# Designing a minibinder against YbeY

A phenylalanine in a proline-rich loop marks this site on the endoribonuclease YbeY from Desulfovibrionaceae.

Target sequence: MIVRDPGLPFLPGFPLGRVELARLCSLLLEALGLRGCRFDLRLVDDAGMAALNRKARGFPGPTNVLSFPSGEEPRKGAFLGDLVLSVETLAREAHLYGQEPTEHTARLLAHGLLHLAGLEHGETMDALTETAVEAAAGAFGRAFAQIP

Starting 72-residue helical binder: MKPIKTEKEYKEFGDAMYDKIWELDLIMEESAEPRRAYDILNELKHKLSKAANYSLEDKVAIVEKYVAELEA

Predicted starting complex, target first:
């Protein structure tokens, strides 16, 4: 399930709607070997993320993604947990790093999903993330190759 | 369409367009009737994303093209 907080702005660095996000998430789950798993995605602004980040981790300010694992093993039908994305942080990072906005979002979603699945930061997570992003970006681009 | 002459007005249009896209998407779960409007606005959204560094004048020209199509 994908929801956004009310009043989020249109940001060129985050140009995705609900249907497009759902498609991207499905592609990433498949590429990560998590086909049939479920999770919830919430879009927030920096203020909303800062409140959550302070509450969850005790740190001031926003971050790009927060993961809240369910604790279930990642098997078919499992609910992995919740991801929260700050659209403002994502848009700022896409600009700062010179990354295509959808690709940047895909990278952070893949990273977040691997955290929900129980992986920790490291070389394995980084490699899986980049492989999934490449697979999803190719397929996702074709899905949005529409009218000029 | 209300004329867009300032960056503030352009931002307000963009925010309203994005809200409308999300609204239309939810309606389309029950009916295909708003599909044309959704497709036009969704394409506009992506065009404006790619045009982020364009001048205001050029961004407004893109908006006017798609809004004219929406109202046709």
């Amino acid at each position: 399930m994908i929801v956004r907080d009310p009043g989020l702005p249109f940001l060129p660095g985050f140009p995705l709607g609900r249907v497009e996000l759902a498609r991207l998430c499905s592609l990433l789950l498949e590429a990560l070997g998590l086909r049939g798993c479920r999770f919830d995605l919430r879009l927030v602004d920096d203020a909303g993320m800062a409140a959550l980040n302070r509450k969850a981790r005790g740190f001031p300010g926003p971050t790009n993604v927060l993961s809240f694992p369910s604790g279930e093993e990642p098997r078919k039908g499992a609910f992995l947990g919740d991801l929260v994305l700050s659209v403002e942080t994502l848009a700022r990072e896409a600009h700062l790093y010179g990354q295509e906005p959808t690709e940047h979002t895909a990278r952070l979603l893949a990273h977040g999903l691997l955290h929900l699945a129980g992986l920790e930061h490291g070389e394995t997570m980084d490699a899986l993330t980049e492989t999934a992003v490449e697979a999803a970006a190719g397929a996702f681009g074709r899905a949005f190759a529409q009218i000029p | 369409m209300k004329p867009i002459k300032t960056e503030k007005e352009y931002k307000e249009f963009g925010d309203a367009m994005y809200d409308k896209i999300w609204e239309l998407d939810l309606i389309m779960e029950e009916s295909a009737e708003p599909r044309r409007a959704y497709d036009i606005l969704n394409e506009l959204k992506h065009k404006l994303s790619k045009a982020a560094n364009y001048s205001l004048e050029d961004k407004v020209a893109i908006v006017e093209k798609y809004v004219a199509e929406l109202e046709a």

All structures and outcomes here are computed rather than measured, so real binding may differ. Each step makes substitutions in the best design so far and is compared with it.

## Step 1

Binder Leu26 rests against target Arg18, while binder Ile27 and Glu69 make no steady contact. What would you expect L26D, I27V and E69L to do to binding?

Result: Probably strengthen it greatly, and all three are carried forward. Asp26 forms a salt bridge with Arg18, replacing those from binder Asp25 and Glu29. A better-placed negative charge may explain the gain, though its effect is not isolated.

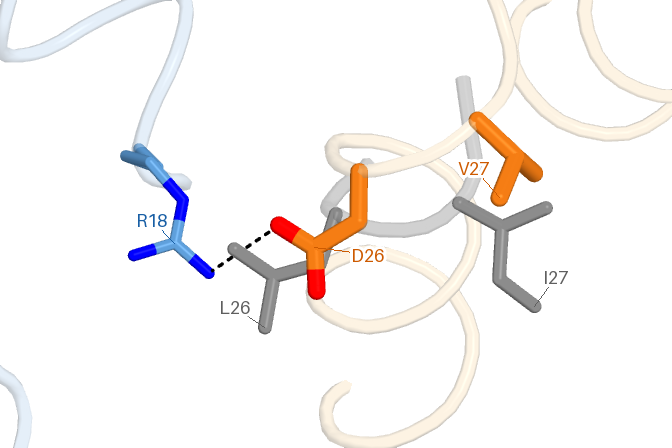
L26D and I27V near target Arg18, with old side chains gray, new ones orange and target residues blue. The close-ups each come from a single predicted structure, whose polar contacts are dashed; the text follows the consensus of the predictions, so the two can differ.

## Step 2

Binder Asp25 touches target Arg18 and Val19; binder Lys45 touches target Phe10 and Pro15 and pairs with Glu20. Does the D25E, K45M variant retain less predicted affinity?

Result: No, it holds more, and both substitutions are kept. Glu25 adds backbone hydrogen bonds, while Met45 gives up the salt bridge but reaches target Leu16. Methionine plausibly suits this nonpolar patch, though either change could be responsible.

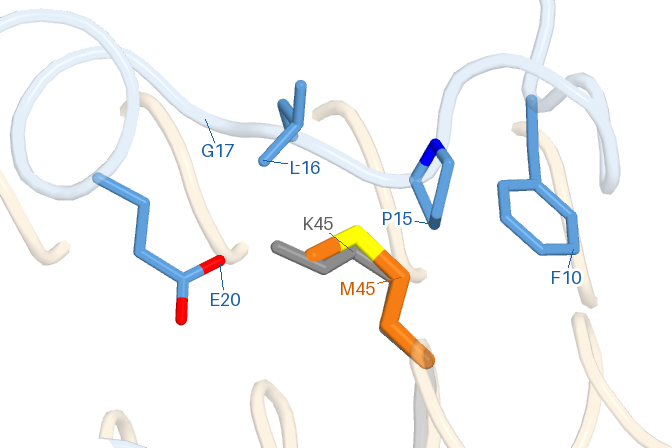
K45M beside target Phe10, Pro15, Leu16 and Glu20.

## Step 3

Binder Gly14 and Asp39 graze the target, while binder His46 hydrogen-bonds to target Pro15 and Glu20. Gain, loss or no change from G14S, D39G and H46S?

Result: A large predicted loss. The binder docks differently, with Ser46 meeting target Asp46. Losing the histidine may remove an anchor.

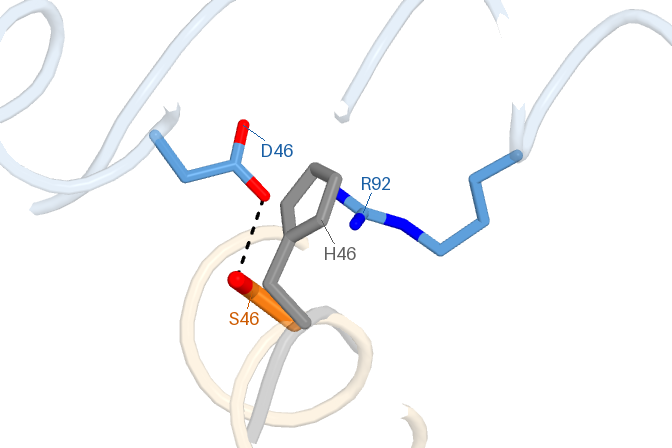
H46S near target Asp46 and Arg92, with the old binder overlaid on the new pose.

## Step 4

Binder Trp22 lies against target Arg4, Gly17, Arg18 and Leu43, and binder Glu43 against target Ile147. What is the expected affinity change for W22Y with E43L?

Result: A decrease. The new leucine keeps the Ile147 contact, but Tyr22 misses target Leu43, suggesting that the smaller ring covers this surface less well.

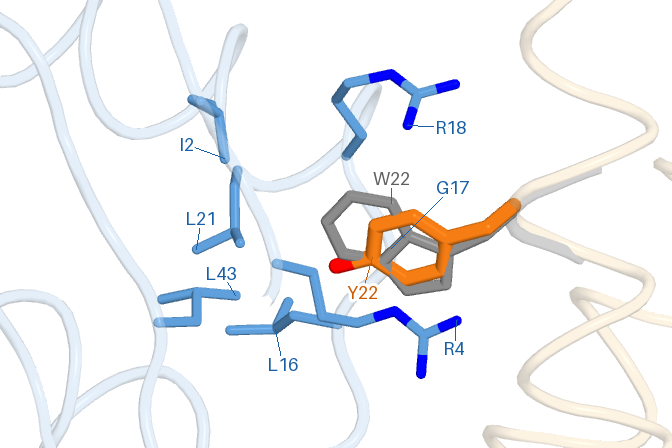
W22Y among target Arg4, Gly17, Arg18 and Leu43.

## Step 5

Binder Asp19 forms a salt bridge with target Arg4, and binder His46 bonds to target Pro15 and Glu20. How would you expect D19Q and H46F to affect binding?

Result: Probably weaken it greatly. Gln19 offers Arg4 only a hydrogen bond, and Phe46 finds no steady partner. Both the lost charge and the lost ring nitrogens may matter.

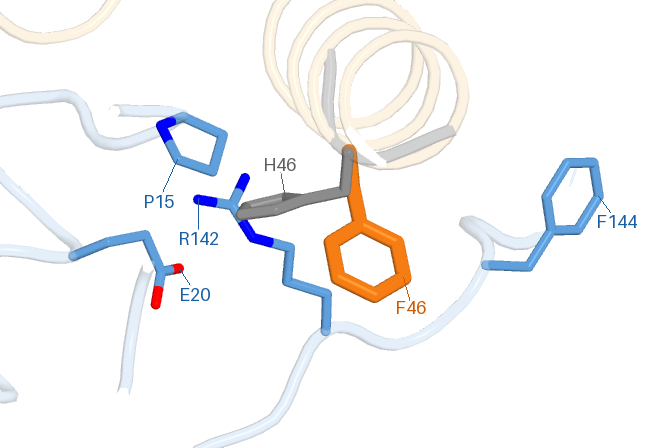
H46F near target Pro15, Glu20 and Phe144.

## Step 6

Binder Asp26, Met28 and Glu43 meet target Arg18, Val19 and Ile147, respectively. Does the D26Y, M28R, E43D variant retain less predicted affinity?

Result: Yes, it retains less. Tyr26 and Arg28 keep their neighbors, but the salt bridge is gone and the shorter Asp43 loses Ile147. Either loss could contribute.

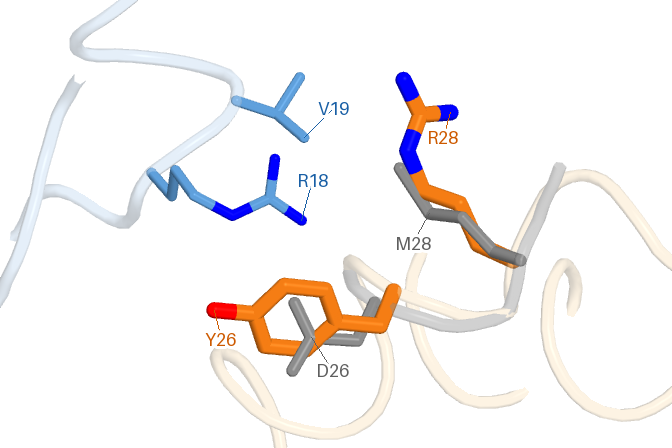
D26Y and M28R beside target Arg18 and Val19.

## Step 7

Binder Asp26 pairs with target Arg18, and binder Asp39 brushes target Ile147. Gain, loss or no change from D26E and D39K?

Result: Essentially no predicted change, so neither is kept. Glu26 preserves the salt bridge, suggesting that either acid serves, and Lys39 only skims the target's tail.

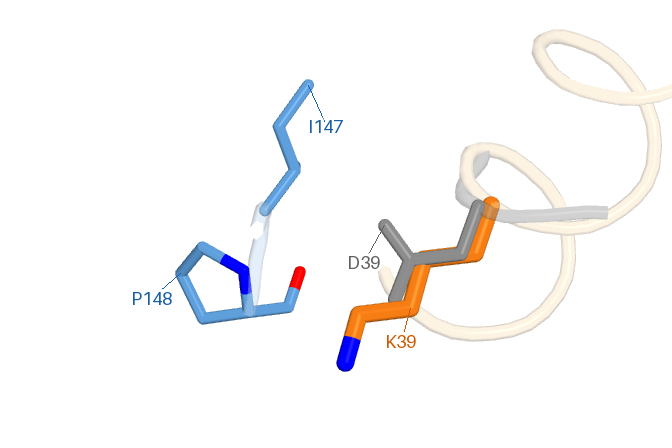
D39K near target Ile147 and Pro148.

## Step 8

Binder Trp22 spans target Arg4, Gly17, Arg18 and Leu43; binder Met45 covers target Phe10, Pro15 and Leu16. What affinity change is expected from W22L and M45L?

Result: A large decrease. Leu45 keeps those contacts, but Leu22 makes only a backbone hydrogen bond, and binder Asp19 loses its salt bridge. The missing indole ring is the likelier cause.

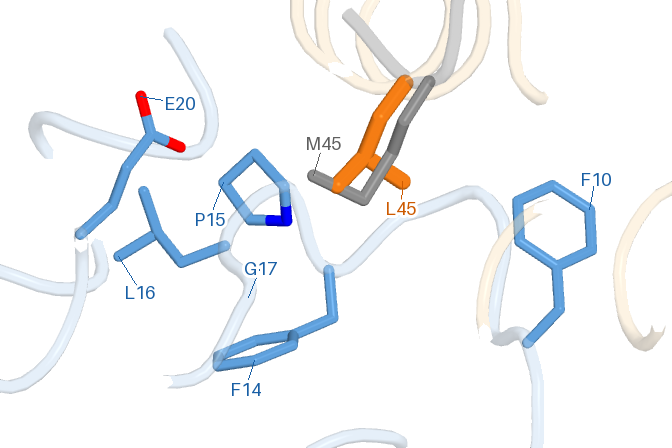
M45L beside target Phe10, Pro15 and Leu16.

## Step 9

Binder Tyr18 and Ser49 hydrogen-bond to the target loop's backbone at Leu16 and Pro12, respectively. What would you expect Y18I and S49W to do to binding?

Result: Probably weaken it greatly. No reliable pose emerges. Isoleucine lacks tyrosine's hydroxyl, and tryptophan may crowd the loop.

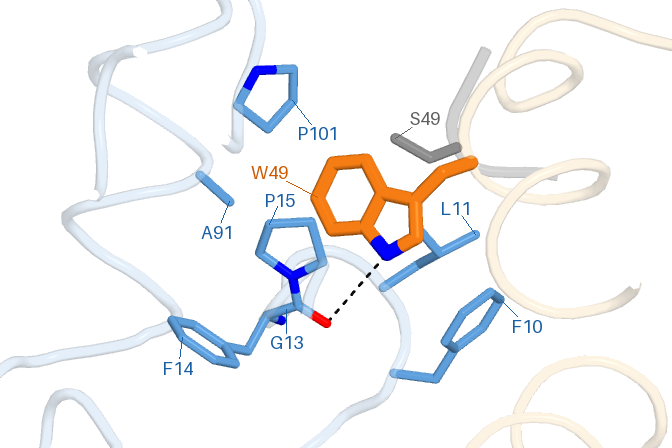
S49W near target Phe10, Phe14 and Pro15.

## Step 10

Binder Met28 touches target Val19, and binder Asn42 hydrogen-bonds to target Glu20. Is less affinity predicted with M28W and N42K?

Result: Yes, less. Trp28 still touches Val19, while Lys42 lies against Glu20 without a salt bridge. Opposite charge alone apparently does not replace the hydrogen bond, though Trp28 may also cost something.

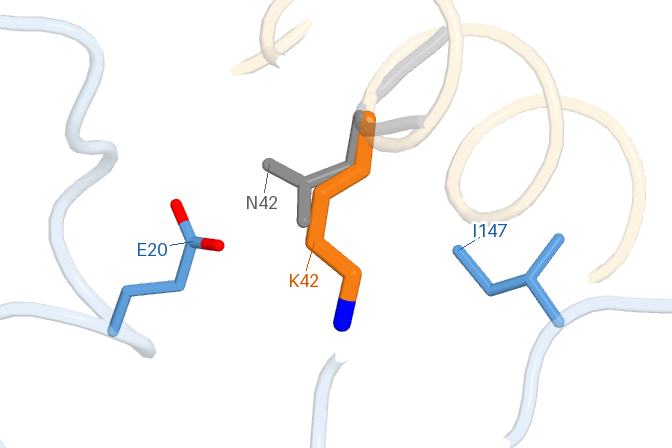
N42K near target Glu20 and Ile147.

## Step 11

Binder Asp15 touches target Pro9 and bonds to the Phe10 backbone; binder Met28 meets target Val19. Gain, loss or no change from D15N and M28V?

Result: A predicted loss. Asn15 keeps its contacts, but Val28 seems too short to reach Val19. Removing the aspartate's charge could also matter.

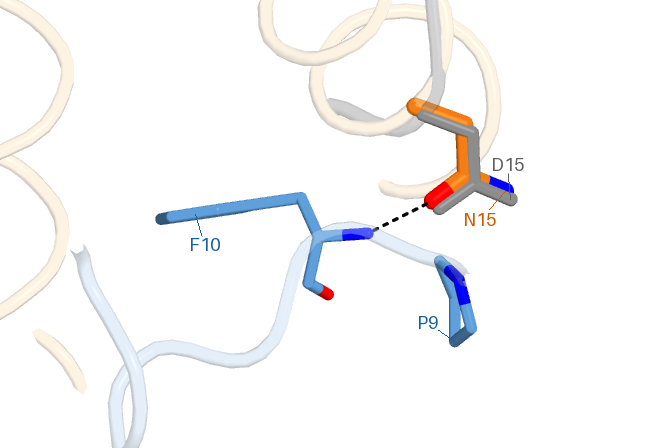
D15N beside target Pro9 and Phe10.

## Step 12

Binder Glu25 bonds to the backbone of target Arg18 and Val19, and Ala52, in a binder loop, touches target Pro12. What is the expected affinity change for E25A with A52L?

Result: A large decrease. Leu52 still meets Pro12, but Ala25 contacts only Arg18. The lost carboxylate probably suits the backbone amides at the start of this target helix.

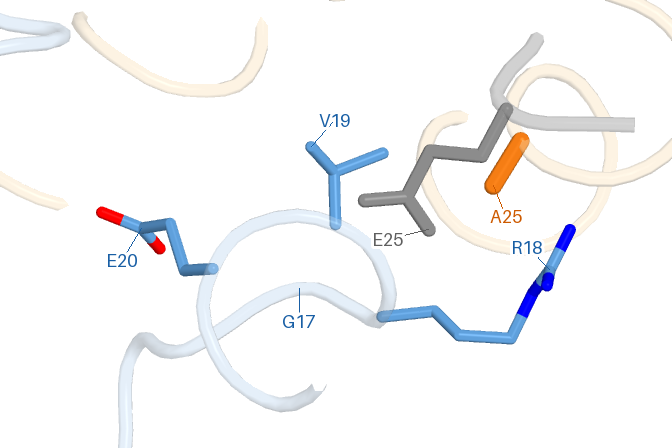
E25A beside target Gly17, Arg18 and Val19.

## Step 13

Binder Asp15 and Asn42 bond to target Phe10 and Glu20, respectively; binder Ala32 has no steady contact. How would you expect D15N, A32P and N42Y to affect binding?

Result: Probably weaken it greatly. Asn15 and Tyr42 keep those bonds, so the contacts explain little. Proline may disturb the binder's second helix.

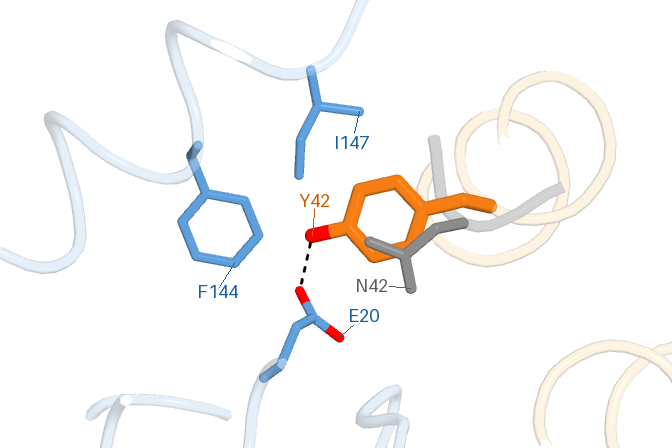
N42Y near target Glu20, Phe144 and Ile147.

## Step 14

Binder Asp15 and Glu25 bond to the target backbone, while binder Met45 covers the nonpolar patch. Does the D15E, E25Y, M45R variant retain less predicted affinity?

Result: Yes, far less, and its placement is uncertain. Removing Glu25's carboxylate and putting a charge on the patch are plausible causes.

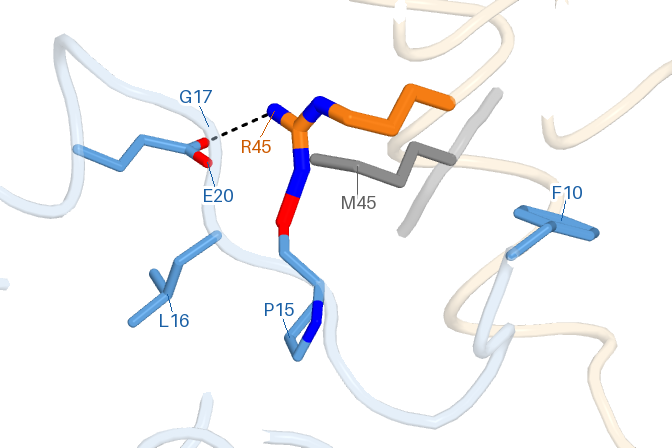
M45R near target Phe10, Pro15 and Leu16.

## Step 15

Binder Gly14 grazes target Phe10, binder Glu25 holds the target backbone, and binder His46 bonds to target Glu20. Gain, loss or no change from G14V, E25G and H46E?

Result: A large predicted loss. Val14 settles against Phe10, but Gly25 scarcely reaches target Arg18, and Glu46 disengages, perhaps repelled by Glu20.

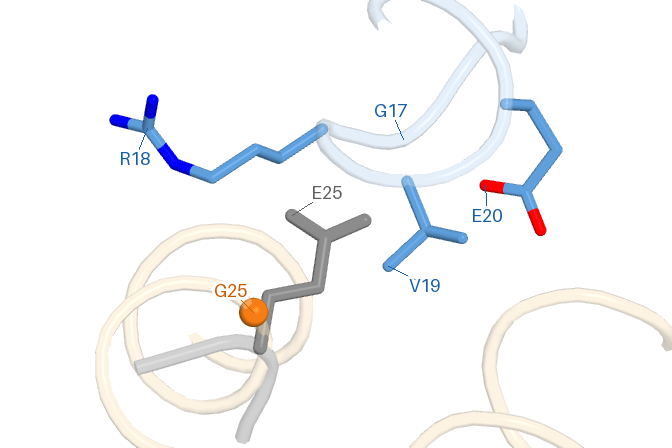
E25G beside target Gly17, Arg18 and Val19.

## Step 16

Binder Tyr18 and Ser49 hold the target loop, and binder Trp22 lies against target Arg4 and Arg18. What affinity change is expected from Y18M, W22L and S49L?

Result: A large decrease, with no dependable pose. Losing aromatic surface and hydroxyl groups together probably removes too much of the interface.

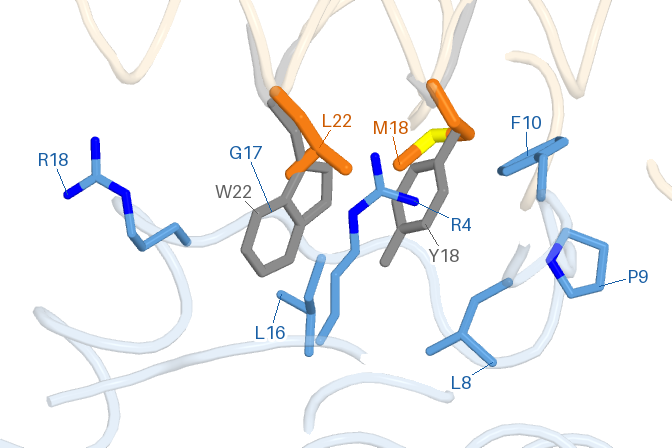
Y18M and W22L overlaid on the earlier pose, near target Arg4, Phe10, Leu16 and Arg18.

## Step 17

Binder Asp15 bonds to the backbone of target Phe10, which binder Met17 also touches. What would you expect D15S and M17L to do to binding?

Result: Probably weaken it. Ser15 only brushes the loop and Leu17 loses steady contact, suggesting that both lack the reach.

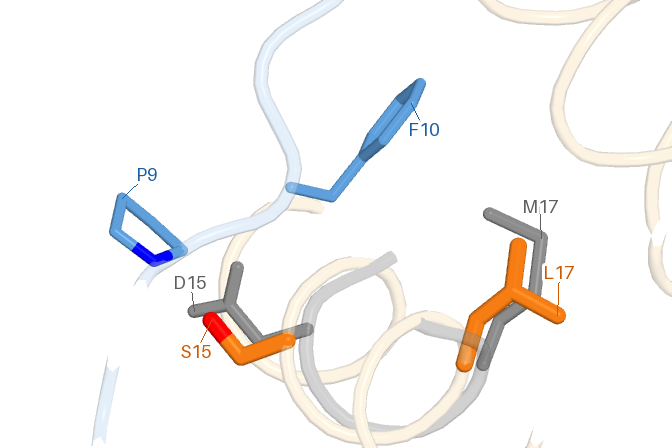
D15S and M17L near target Pro9 and Phe10.

## Step 18

Binder Asp15 and Ser49 bond to the target loop, and binder Asp19 pairs with target Arg4. Is less affinity predicted with D15E, D19E and S49K?

Result: Yes, far less. The binder cannot be placed reliably. Each side chain grows longer and may overshoot its partner.

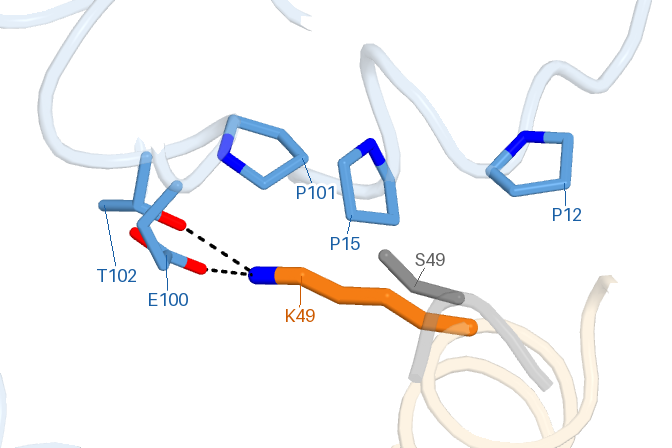
S49K near target Pro12, Pro15 and Glu100.

## Step 19

Binder Tyr18 and Glu25 bond to the target backbone, and binder Glu43 touches target Ile147. Gain, loss or no change from Y18W, E25V and E43F?

Result: A large predicted loss. No trustworthy pose shows why, but losing the hydroxyl and carboxylate that held the backbone is a plausible cause.

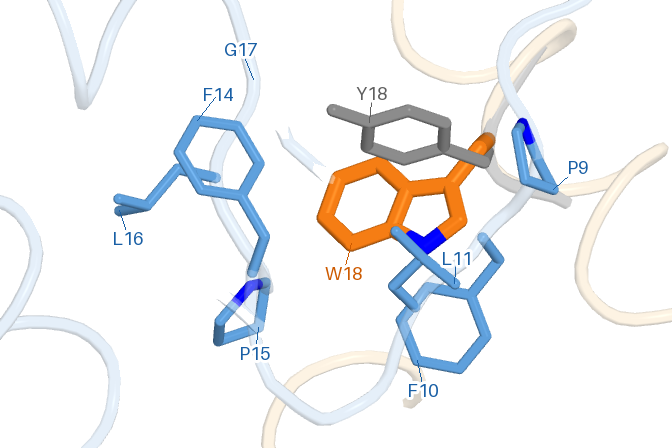
Y18W overlaid on the earlier pose, near target Pro9, Phe10 and Leu16.

## What does this target want?

The best design overall comes from step 2. It carries D25E, L26D, I27V, K45M and E69L, and is predicted to bind far better than the start.

Final sequence: MKPIKTEKEYKEFGDAMYDKIWELEDVMEESAEPRRAYDILNELMHKLSKAANYSLEDKVAIVEKYVALLEA

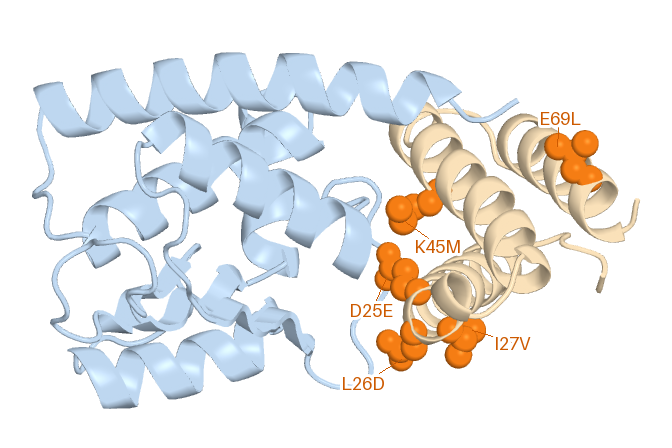
The final complex, with the target pale blue, the binder pale orange and side chains that differ from the start as orange spheres.

On the binder's first helix, the predictions favor aromatic Tyr18 and Trp22, acids at 19 and 26 facing target Arg4 and Arg18, and Asp15 and Glu25 bonding to the target backbone. Binder Met17 and Met28 reach target Phe10 and Val19. On the second helix, they favor nonpolar Met45 against the target loop, Asn42 and His46 bonding to target Glu20, and a small Ser49 beside target Pro12.

Because substitutions always come in groups, these individual roles are inferences. The predictions argue against shrinking binder Trp22, replacing Tyr18 or His46, removing the acid at 25 or 26, or putting a bulky side chain at 49.